# Sequence changes at the interface of a minibinder and an Alcaligenaceae lipoprotein

The target was an ABC-type transport auxiliary lipoprotein component domain-containing protein from Alcaligenaceae, possibly represented here by a single domain. Its site consisted mostly of β-strands, with some adjoining loops.

Target sequence: MLLLKTGRVLLAAMTLAGLTACATDAERYYSLQPAASGGADQTRTQDGFDYVISVRPVQVPAQLDRSQIVLKGRSGDVSVLNASLWASPLPDELRLAVSSVLTQRLGVPDLPLSAVPDGLRVWLVNLDVQRFDSVYNAASVIDVTWRLQGQTGTTDKAPTSVCRATMSKTVGTGLAPLIDTHRESLQVLAGLIAQQISAAQAQPNGNIAPPAQLNVPGLVFQGCAQAKA

Starting sequence of the 79-residue minibinder: GEWELTLFRLTERQKRSLVRAARAAGFEVEVLEPTPDPDDVPDDAPDDDDDDERYVWGLNVRADDDDTALLALLLRVPR

Structure prediction before any mutation:
Amino acid sequence: MLLLKTGRVLLAAMTLAGLTACATDAERYYSLQPAASGGADQTRTQDGFDYVISVRPVQVPAQLDRSQIVLKGRSGDVSVLNASLWASPLPDELRLAVSSVLTQRLGVPDLPLSAVPDGLRVWLVNLDVQRFDSVYNAASVIDVTWRLQGQTGTTDKAPTSVCRATMSKTVGTGLAPLIDTHRESLQVLAGLIAQQISAAQAQPNGNIAPPAQLNVPGLVFQGCAQAKA
Amino acid sequence: GEWELTLFRLTERQKRSLVRAARAAGFEVEVLEPTPDPDDVPDDAPDDDDDDERYVWGLNVRADDDDTALLALLLRVPR
Repeated sequence: MLLLKTGRVLLAAMTLAGLTACATDAERYYSLQPAASGGADQTRTQDGFDYVISVRPVQVPAQLDRSQIVLKGRSGDVSVLNASLWASPLPDELRLAVSSVLTQRLGVPDLPLSAVPDGLRVWLVNLDVQRFDSVYNAASVIDVTWRLQGQTGTTDKAPTSVCRATMSKTVGTGLAPLIDTHRESLQVLAGLIAQQISAAQAQPNGNIAPPAQLNVPGLVFQGCAQAKA
Repeated sequence: GEWELTLFRLTERQKRSLVRAARAAGFEVEVLEPTPDPDDVPDDAPDDDDDDERYVWGLNVRADDDDTALLALLLRVPR
């Protein structure tokens, strides 16, 4: 009896030692989406929408098209973090962050284009991110060009606007303040898009004006181009 | 259809470069009245009219049915 119990204890100890040898560093995941506030969502079964939006896949620089957080040094060197990751690849995080701000501010759903009912206006939102600089302990820089198209069905002459803006903000020490600042800057940039869509919906012809609320710290608005329907 | 591009907050050097590019492309160009650069004036700056304020420029550019070259001007604006 004693020899059998001693053999089982030795086998259990060897198993525990093997498990500890497999331990690795914990990965941390970060999201660019706004913090959930007021948790209760509007019912998504509401059928009274005058329009919907469709946020298209976001374009980013090739070196940022990954899940790893990429830091830029002040001298231009680049660090790819293997243990600090976006919750999804950066293009997907950016799309979700912009979609979240737009749907919350406009009170309409973001739908895949194939799911938009015939005859309902859809605002197509395309973002091309020229810069997404995470400068550790120094700055957040987001330089984006966006295209808005307000189409009903497949008309050739949809109202179109292309604008460019940059958010540049100093950041505190550490990764979390840098990411918080990115999130705040995305709320400002997506807010400009929401202003344009909201104002254009009030126009009978759907023509798109440049955003009006541009007096925001860290915002540089480079310009807009418009084509009339 | 007609495209209209408006650019803001250009330095004088940027404005000259973009005007040359737009005119070389055959676009109609209007140089907008310069304004004081809000980033150069601190909140407690003097109200004196003879200070060394920097100015920023705007451009309005019109093109018929050539949005590719017109939109390239928007992307040339330095960060």

All structures and effects on binding described here were computed, and none was tested by experiment. Residues numbered up to 79 belong to the binder, and higher numbers to the target.

In the starting model, the binder's first strand paired with a target strand through backbone hydrogen bonds from E4, T6 and F8 to Q226, C224 and Q222. The side chains of W3, L5 and F8 rested on the target alongside this pairing. From the binder's third helix, L71, L74 and L75 covered the surface around T145, V162 and R164. Each design was made from the running best, initially this starting sequence, and compared with it.

## Design 1

The combination of E4S, R9S, L71F and L74T was predicted to be very harmful and was discarded. No reliable binding arrangement emerged. L74 had lain against target V162, C163, R164 and G223, with L71 also on V162. A small polar threonine and a bulky phenylalanine may have fitted this patch poorly, although no single mutation could be blamed.

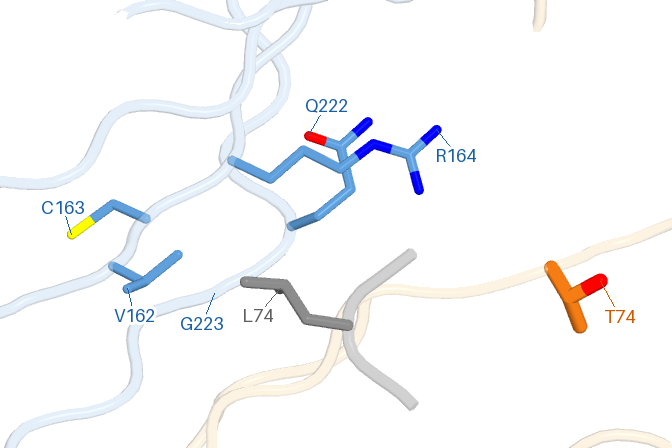
L74T laid onto the earlier design's pose beside target V162, C163, R164, Q222 and G223, with old side chains in gray, new ones in orange and target residues in blue. Here and below, any dashes link polar atoms that lie close in one sampled model; the text follows the consensus of the predictions, so the two can differ.

## Design 2

With G1R alone, predicted affinity rose. The glycine at the start of the first strand had made no lasting contact, whereas arginine hydrogen-bonded to the backbone of target A158 and rested on A227. Its long side chain probably extended the interface enough to outweigh the loss of contact between W3 and V162. This design became the running best.

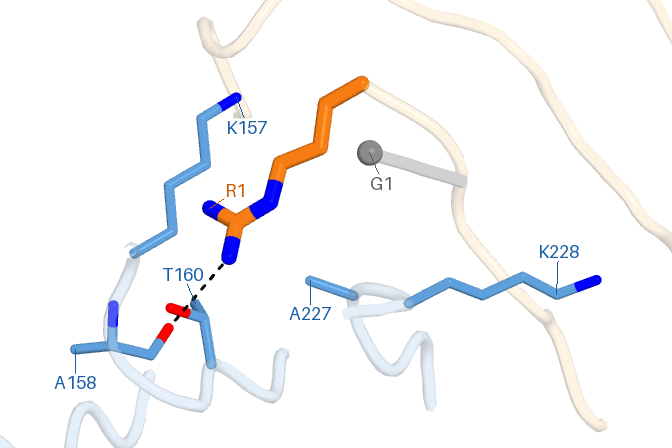
G1R with target K157, A158, T160, A227 and K228.

## Design 3

R1V, E4L, L74R and R79Y gave what was expected to be a weaker binder, and were not kept. Valine lost the hydrogen bond to target A158, R74 held none of the leucine's contacts, and Y79 gave up an already marginal contact. L4 preserved the strand pairing and added packing against Q226 and K228. The binder also shifted, bringing T6 and F8 onto P210 while separating D67 from R147, L71 from T145 and L75 from Q130. The losses at the terminus and helix plausibly outweighed the gains along the strand.

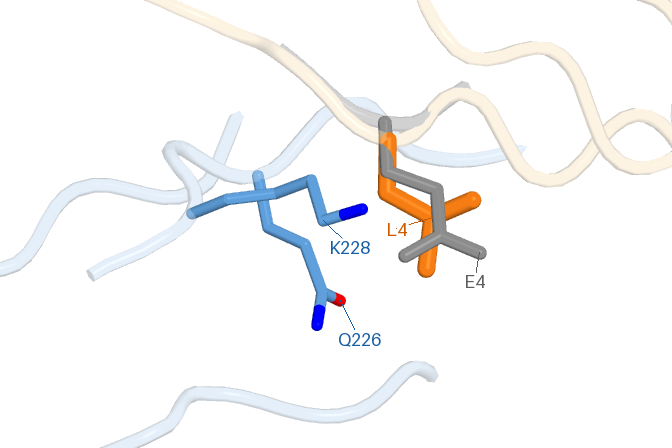
E4L beside target Q226 and K228.

## Design 4

L71I was predicted to be harmless but no improvement, so the running best retained leucine. Both isomers lay against target T145, suggesting that this helix position tolerated a change of shape at constant size and hydrophobicity. A salt bridge gained between binder R79 and target D143 brought no evident benefit.

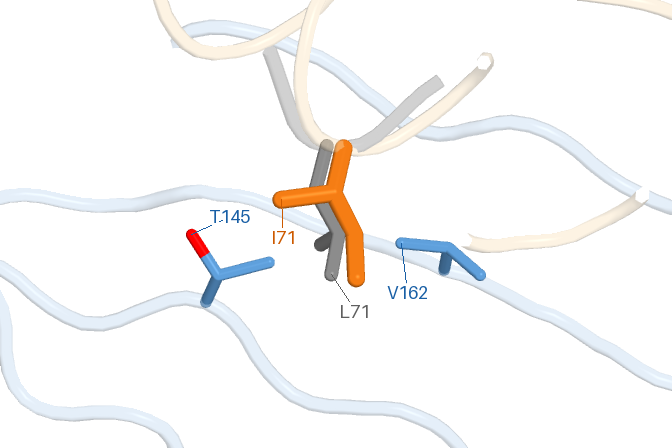
L71I next to target T145 and V162.

## Design 5

Predicted affinity fell with L5M, which was set aside. Methionine contacted target A225 just as leucine had. Elsewhere, R1 gained a hydrogen bond to the K157 backbone, but E2 lost its packing on K228, N60 its hydrogen bond to K228, and F8 its contact with L214. The more flexible side chain may have seated the first strand less firmly, though the local contact did not explain the result.

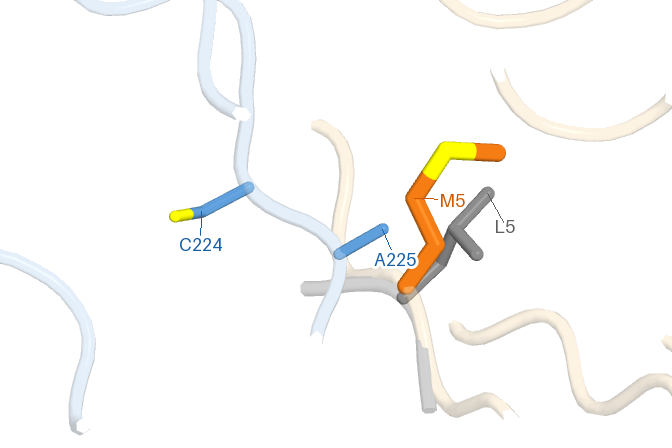
L5M with target C224 and A225.

## Design 6

The design carrying L5K, D67G, L70F and L75E was expected to be a much weaker binder and was dropped. It could not be placed on the target with confidence. Charges had replaced leucines that contacted target A225 (L5) and Q130 and R164 (L75), while glycine removed the salt bridge from D67 to R147. L70 had only grazed A225. The cost of burying charge was one plausible cause.

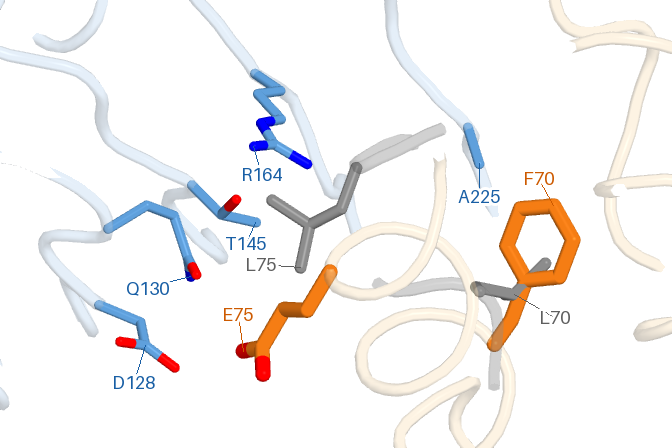
L75E and L70F with target D128, Q130, T145, R164 and A225.

## Design 7

R1M, L71R and L75V together lowered predicted affinity sharply, leaving the running best unchanged. The modelled complex was too uncertain to show new contacts. Methionine lacked the side-chain donors with which R1 could bond to target A158, arginine put a charge where L71 had met T145, and valine offered less reach toward Q130 and R164. Any of these could have contributed.

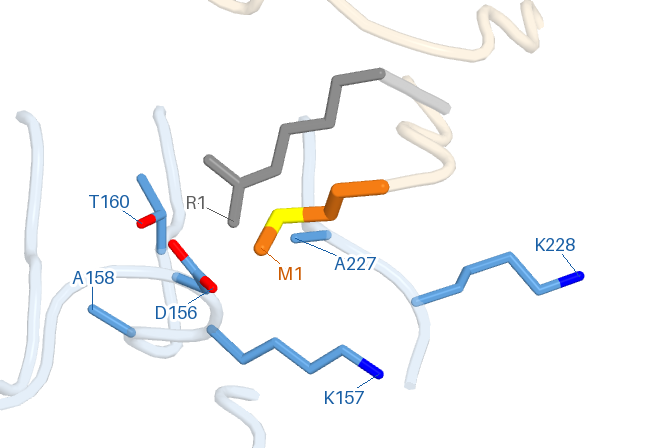
R1M near target D156, K157, A158, T160, A227 and K228.

## Design 8

On its own, W3T was predicted to be severely harmful, and it was rejected. The tryptophan had spanned target T160, A225, Q226 and A227, and without it the binder found no well-defined position. Its broad indole ring probably anchored the first strand over an area that threonine could not cover.

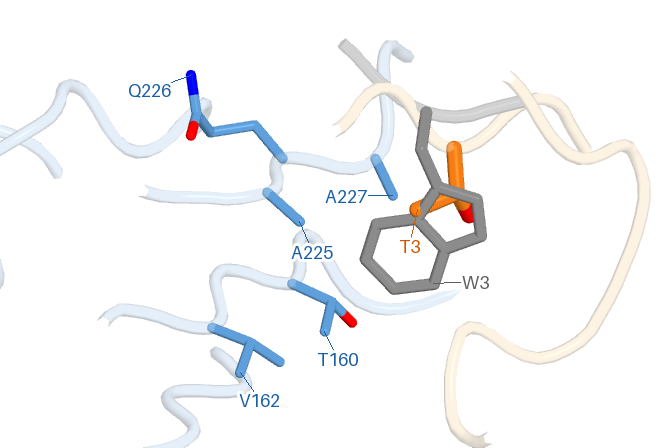
W3T with target T160, V162, A225, Q226 and A227.

## Design 9

F8Y, T68E and V77E were jointly predicted to be helpful, and all entered the running best. Y8 kept the backbone bond to target Q222 and the packing on F221 and G223, though not on L214. E68, like the threonine before it, had no persistent partner.

In the loop after the third helix, E77 exchanged valine's backbone bond to R164 and contact with Q222 for a salt bridge with R164, at the price of lying near the acidic D143. R1 gained hydrogen bonds to K157, T160 and K228, while E2 and N60 lost their hold on K228. The salt bridge was a reasonable source of the gain, but its effect was not isolated.

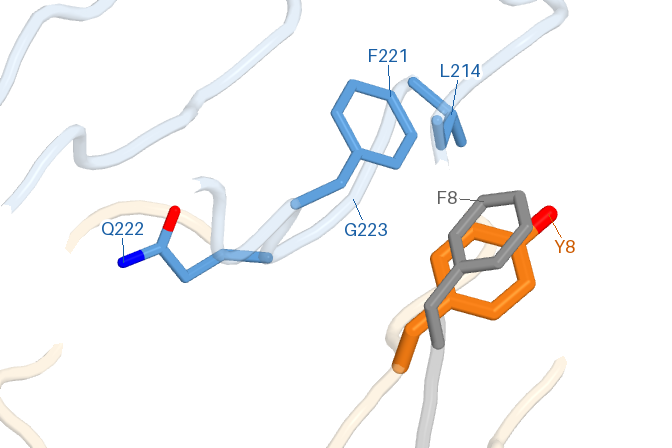
F8Y against target L214, F221, Q222 and G223.

## Design 10

After D40A, L71R and L75R, predicted affinity fell steeply, and the set was not retained. Loop position 40 made no stable contact in either form. R75 traded leucine's packing on target T145 for packing on Q130 and a salt bridge with D128. R71 still touched V162 but lay close to the positively charged R147, and W3 lost its contact with V162. Repulsion at position 71 seemed the likeliest liability.

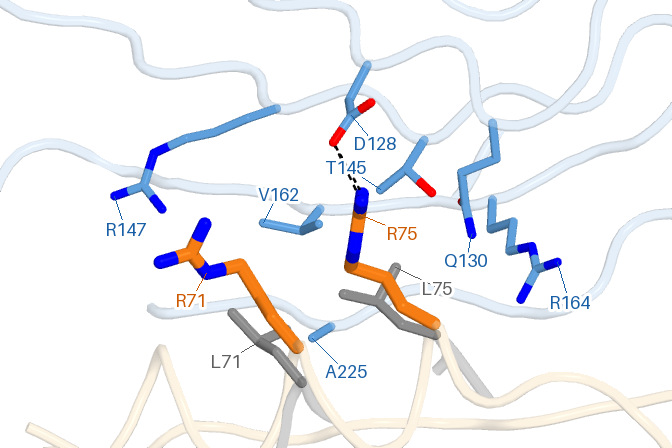
L75R and L71R among target D128, Q130, T145, R147, V162, R164 and A225.

## Design 11

A far weaker binder was expected from L5W, T6H, L70I and L75E, so the running best stood. W5 remained on target A225, I70 still only brushed it, and H6 added contact with P210 while keeping the strand pairing. E75 hydrogen-bonded to Q130 but brought its negative charge near D128. Its neighbour L74 lost both the backbone bond to R164 and contact with G223, and R1 lost its bond to T160. Repulsion from D128 may have unsettled the helix, although the bulk of W5 could also have mattered.

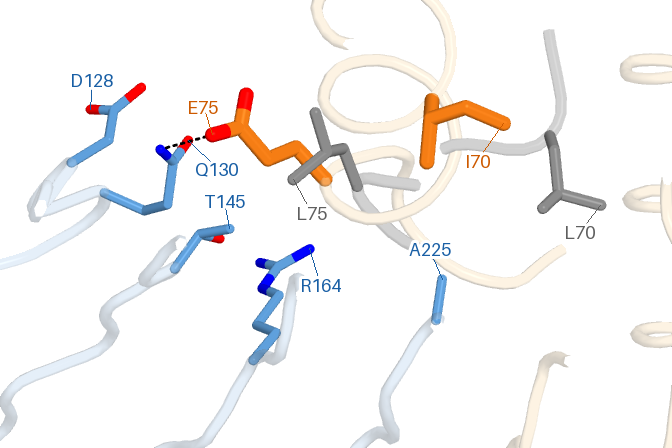
L75E and L70I with target D128, Q130, T145, R164 and A225.

## Design 12

E4L, D40A, D67G and L75R raised predicted affinity and were carried forward together. R75 preserved leucine's contacts with target T145 and R164, adding a salt bridge with D128, a hydrogen bond to T145 and packing on Q130. L4 added side-chain contact with Q226 to its backbone bond. A40 had no partner, and G67 only skimmed V162. Elsewhere, E2 regained K228 and Y8 reached L214, while R1 lost its bond to K228, W3 its packing on V162 and L74 its packing on R164.

The contacts pointed to R75 and L4 as likely contributors. Because D40A and L75R had also appeared in design 10, this result strengthened the case against L71R.

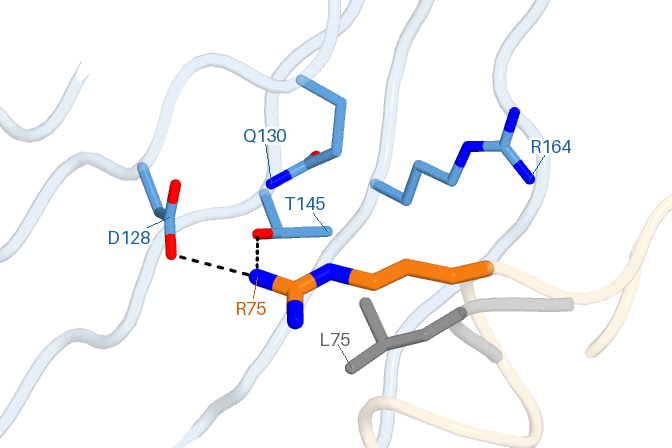
L75R with target D128, Q130, T145 and R164.

## Design 13

E2Y, L5K, L71V and L74A were predicted to be strongly harmful and were abandoned. No dependable complex was obtained. Previously, E2 had paired with target K228, L5 had sat on A225, L71 had covered T145 and V162, and L74 had contacted V162, C163, G223 and C224. Shrinking both helix leucines while charging position 5 probably removed much of the hydrophobic contact.

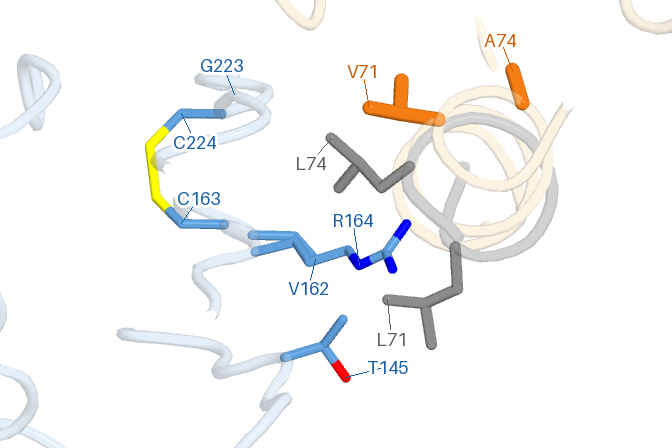
L74A and L71V laid onto the earlier design's pose, with target T145, V162, C163, R164, G223 and C224.

## Design 14

The single mutation L74K caused a large fall in predicted affinity and was not adopted. Leucine had bridged target V162 and C163 on one strand and G223 and C224 on another, whereas the lysine variant had no convincing placement. This largely nonpolar patch presumably offered little compensation for stripping water from a charged amine.

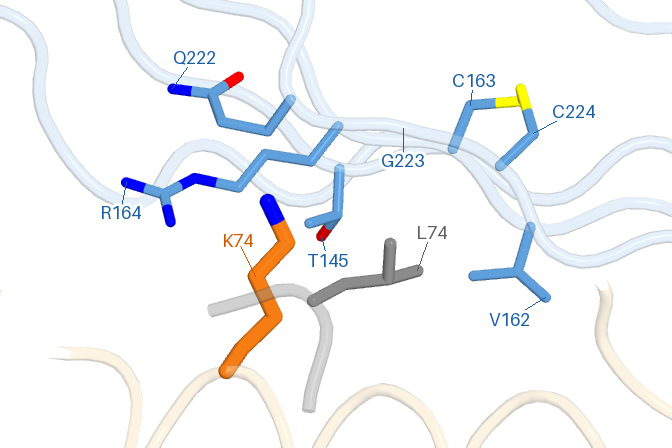
L74K laid onto the earlier design's pose, with target T145, V162, C163, R164, Q222, G223 and C224.

## Design 15

W3N was expected to make a much weaker binder, and tryptophan stayed. With the ring removed from target T160, A225, Q226 and A227, the binding arrangement again became uncertain. Asparagine thus behaved like threonine, supporting the inference that small polar side chains could not replace this broad contact.

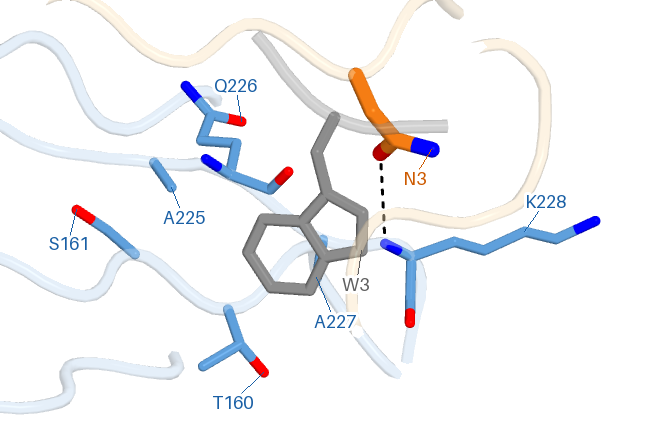
W3N with target T160, S161, A225, Q226, A227 and K228.

## Design 16

L4E, Y8F and R75L, each restoring a starting residue, lowered predicted affinity and were not kept. Backbone hydrogen bonds survived at all three positions, but E4 lost packing on target Q226, F8 on L214 and Q222, and L75 on Q130. The salt bridge to D128 and hydrogen bond to T145 also disappeared, as did the contacts of E2 and N60 with K228. New contacts from L74 and R76 to R164 apparently did not compensate. The result supported L4, Y8 and R75 as a group.

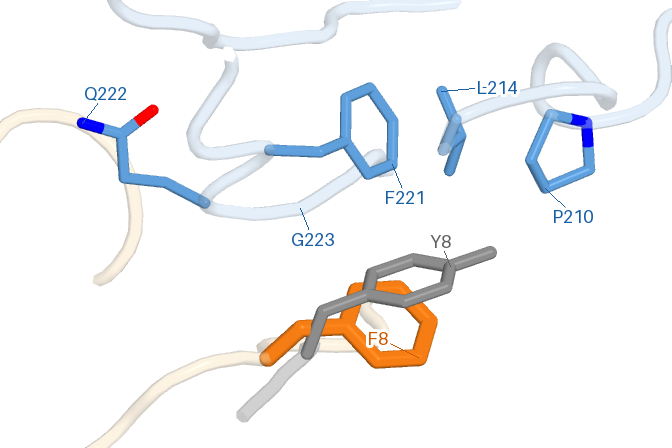
Y8F beside target P210, L214, F221, Q222 and G223.

## The resulting design and the preferences of the site

Design 12 was the best overall. It carried G1R, E4L, F8Y, D40A, D67G, T68E, L75R and V77E, and was expected to be a far stronger binder than the starting sequence. Its confidently modelled interface also included salt bridges from binder D65 to target K157 and from E68 to R147.

Final sequence: REWLLTLYRLTERQKRSLVRAARAAGFEVEVLEPTPDPDAVPDDAPDDDDDDERYVWGLNVRADDDGEALLALLRREPR

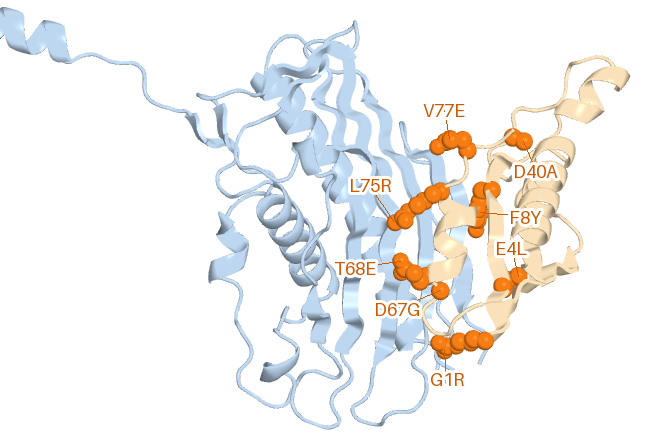
The final complex, with the target in pale blue, the binder in pale orange and side chains that differ from the start as orange spheres.

The predictions favored a binder strand paired through positions 2, 4, 6 and 8 with target K228, Q226, C224 and Q222, alongside a helix covering the adjacent strands. Single mutations gave the firmest guidance: a broad aromatic ring at position 3, leucine at 74, leucine over methionine at 5, and arginine over glycine at 1. Position 71 accepted leucine or isoleucine. Combined mutations suggested, less certainly, leucine at 4 against Q226, an aromatic ring at 8 against F221, arginine at 75 facing D128, and glutamate at 77 facing R164.

The predictions disfavored small polar residues at position 3 and positive charge at 74. Smaller side chains at 74, lysine at 5, arginine at 71 near R147 and glutamate at 75 near D128 appeared only in combinations, all with much lower predicted affinity. Overall, the models favored preserving the hydrophobic centre of the interface and placing charges around it where the target offered an opposite charge or a hydrogen-bond partner.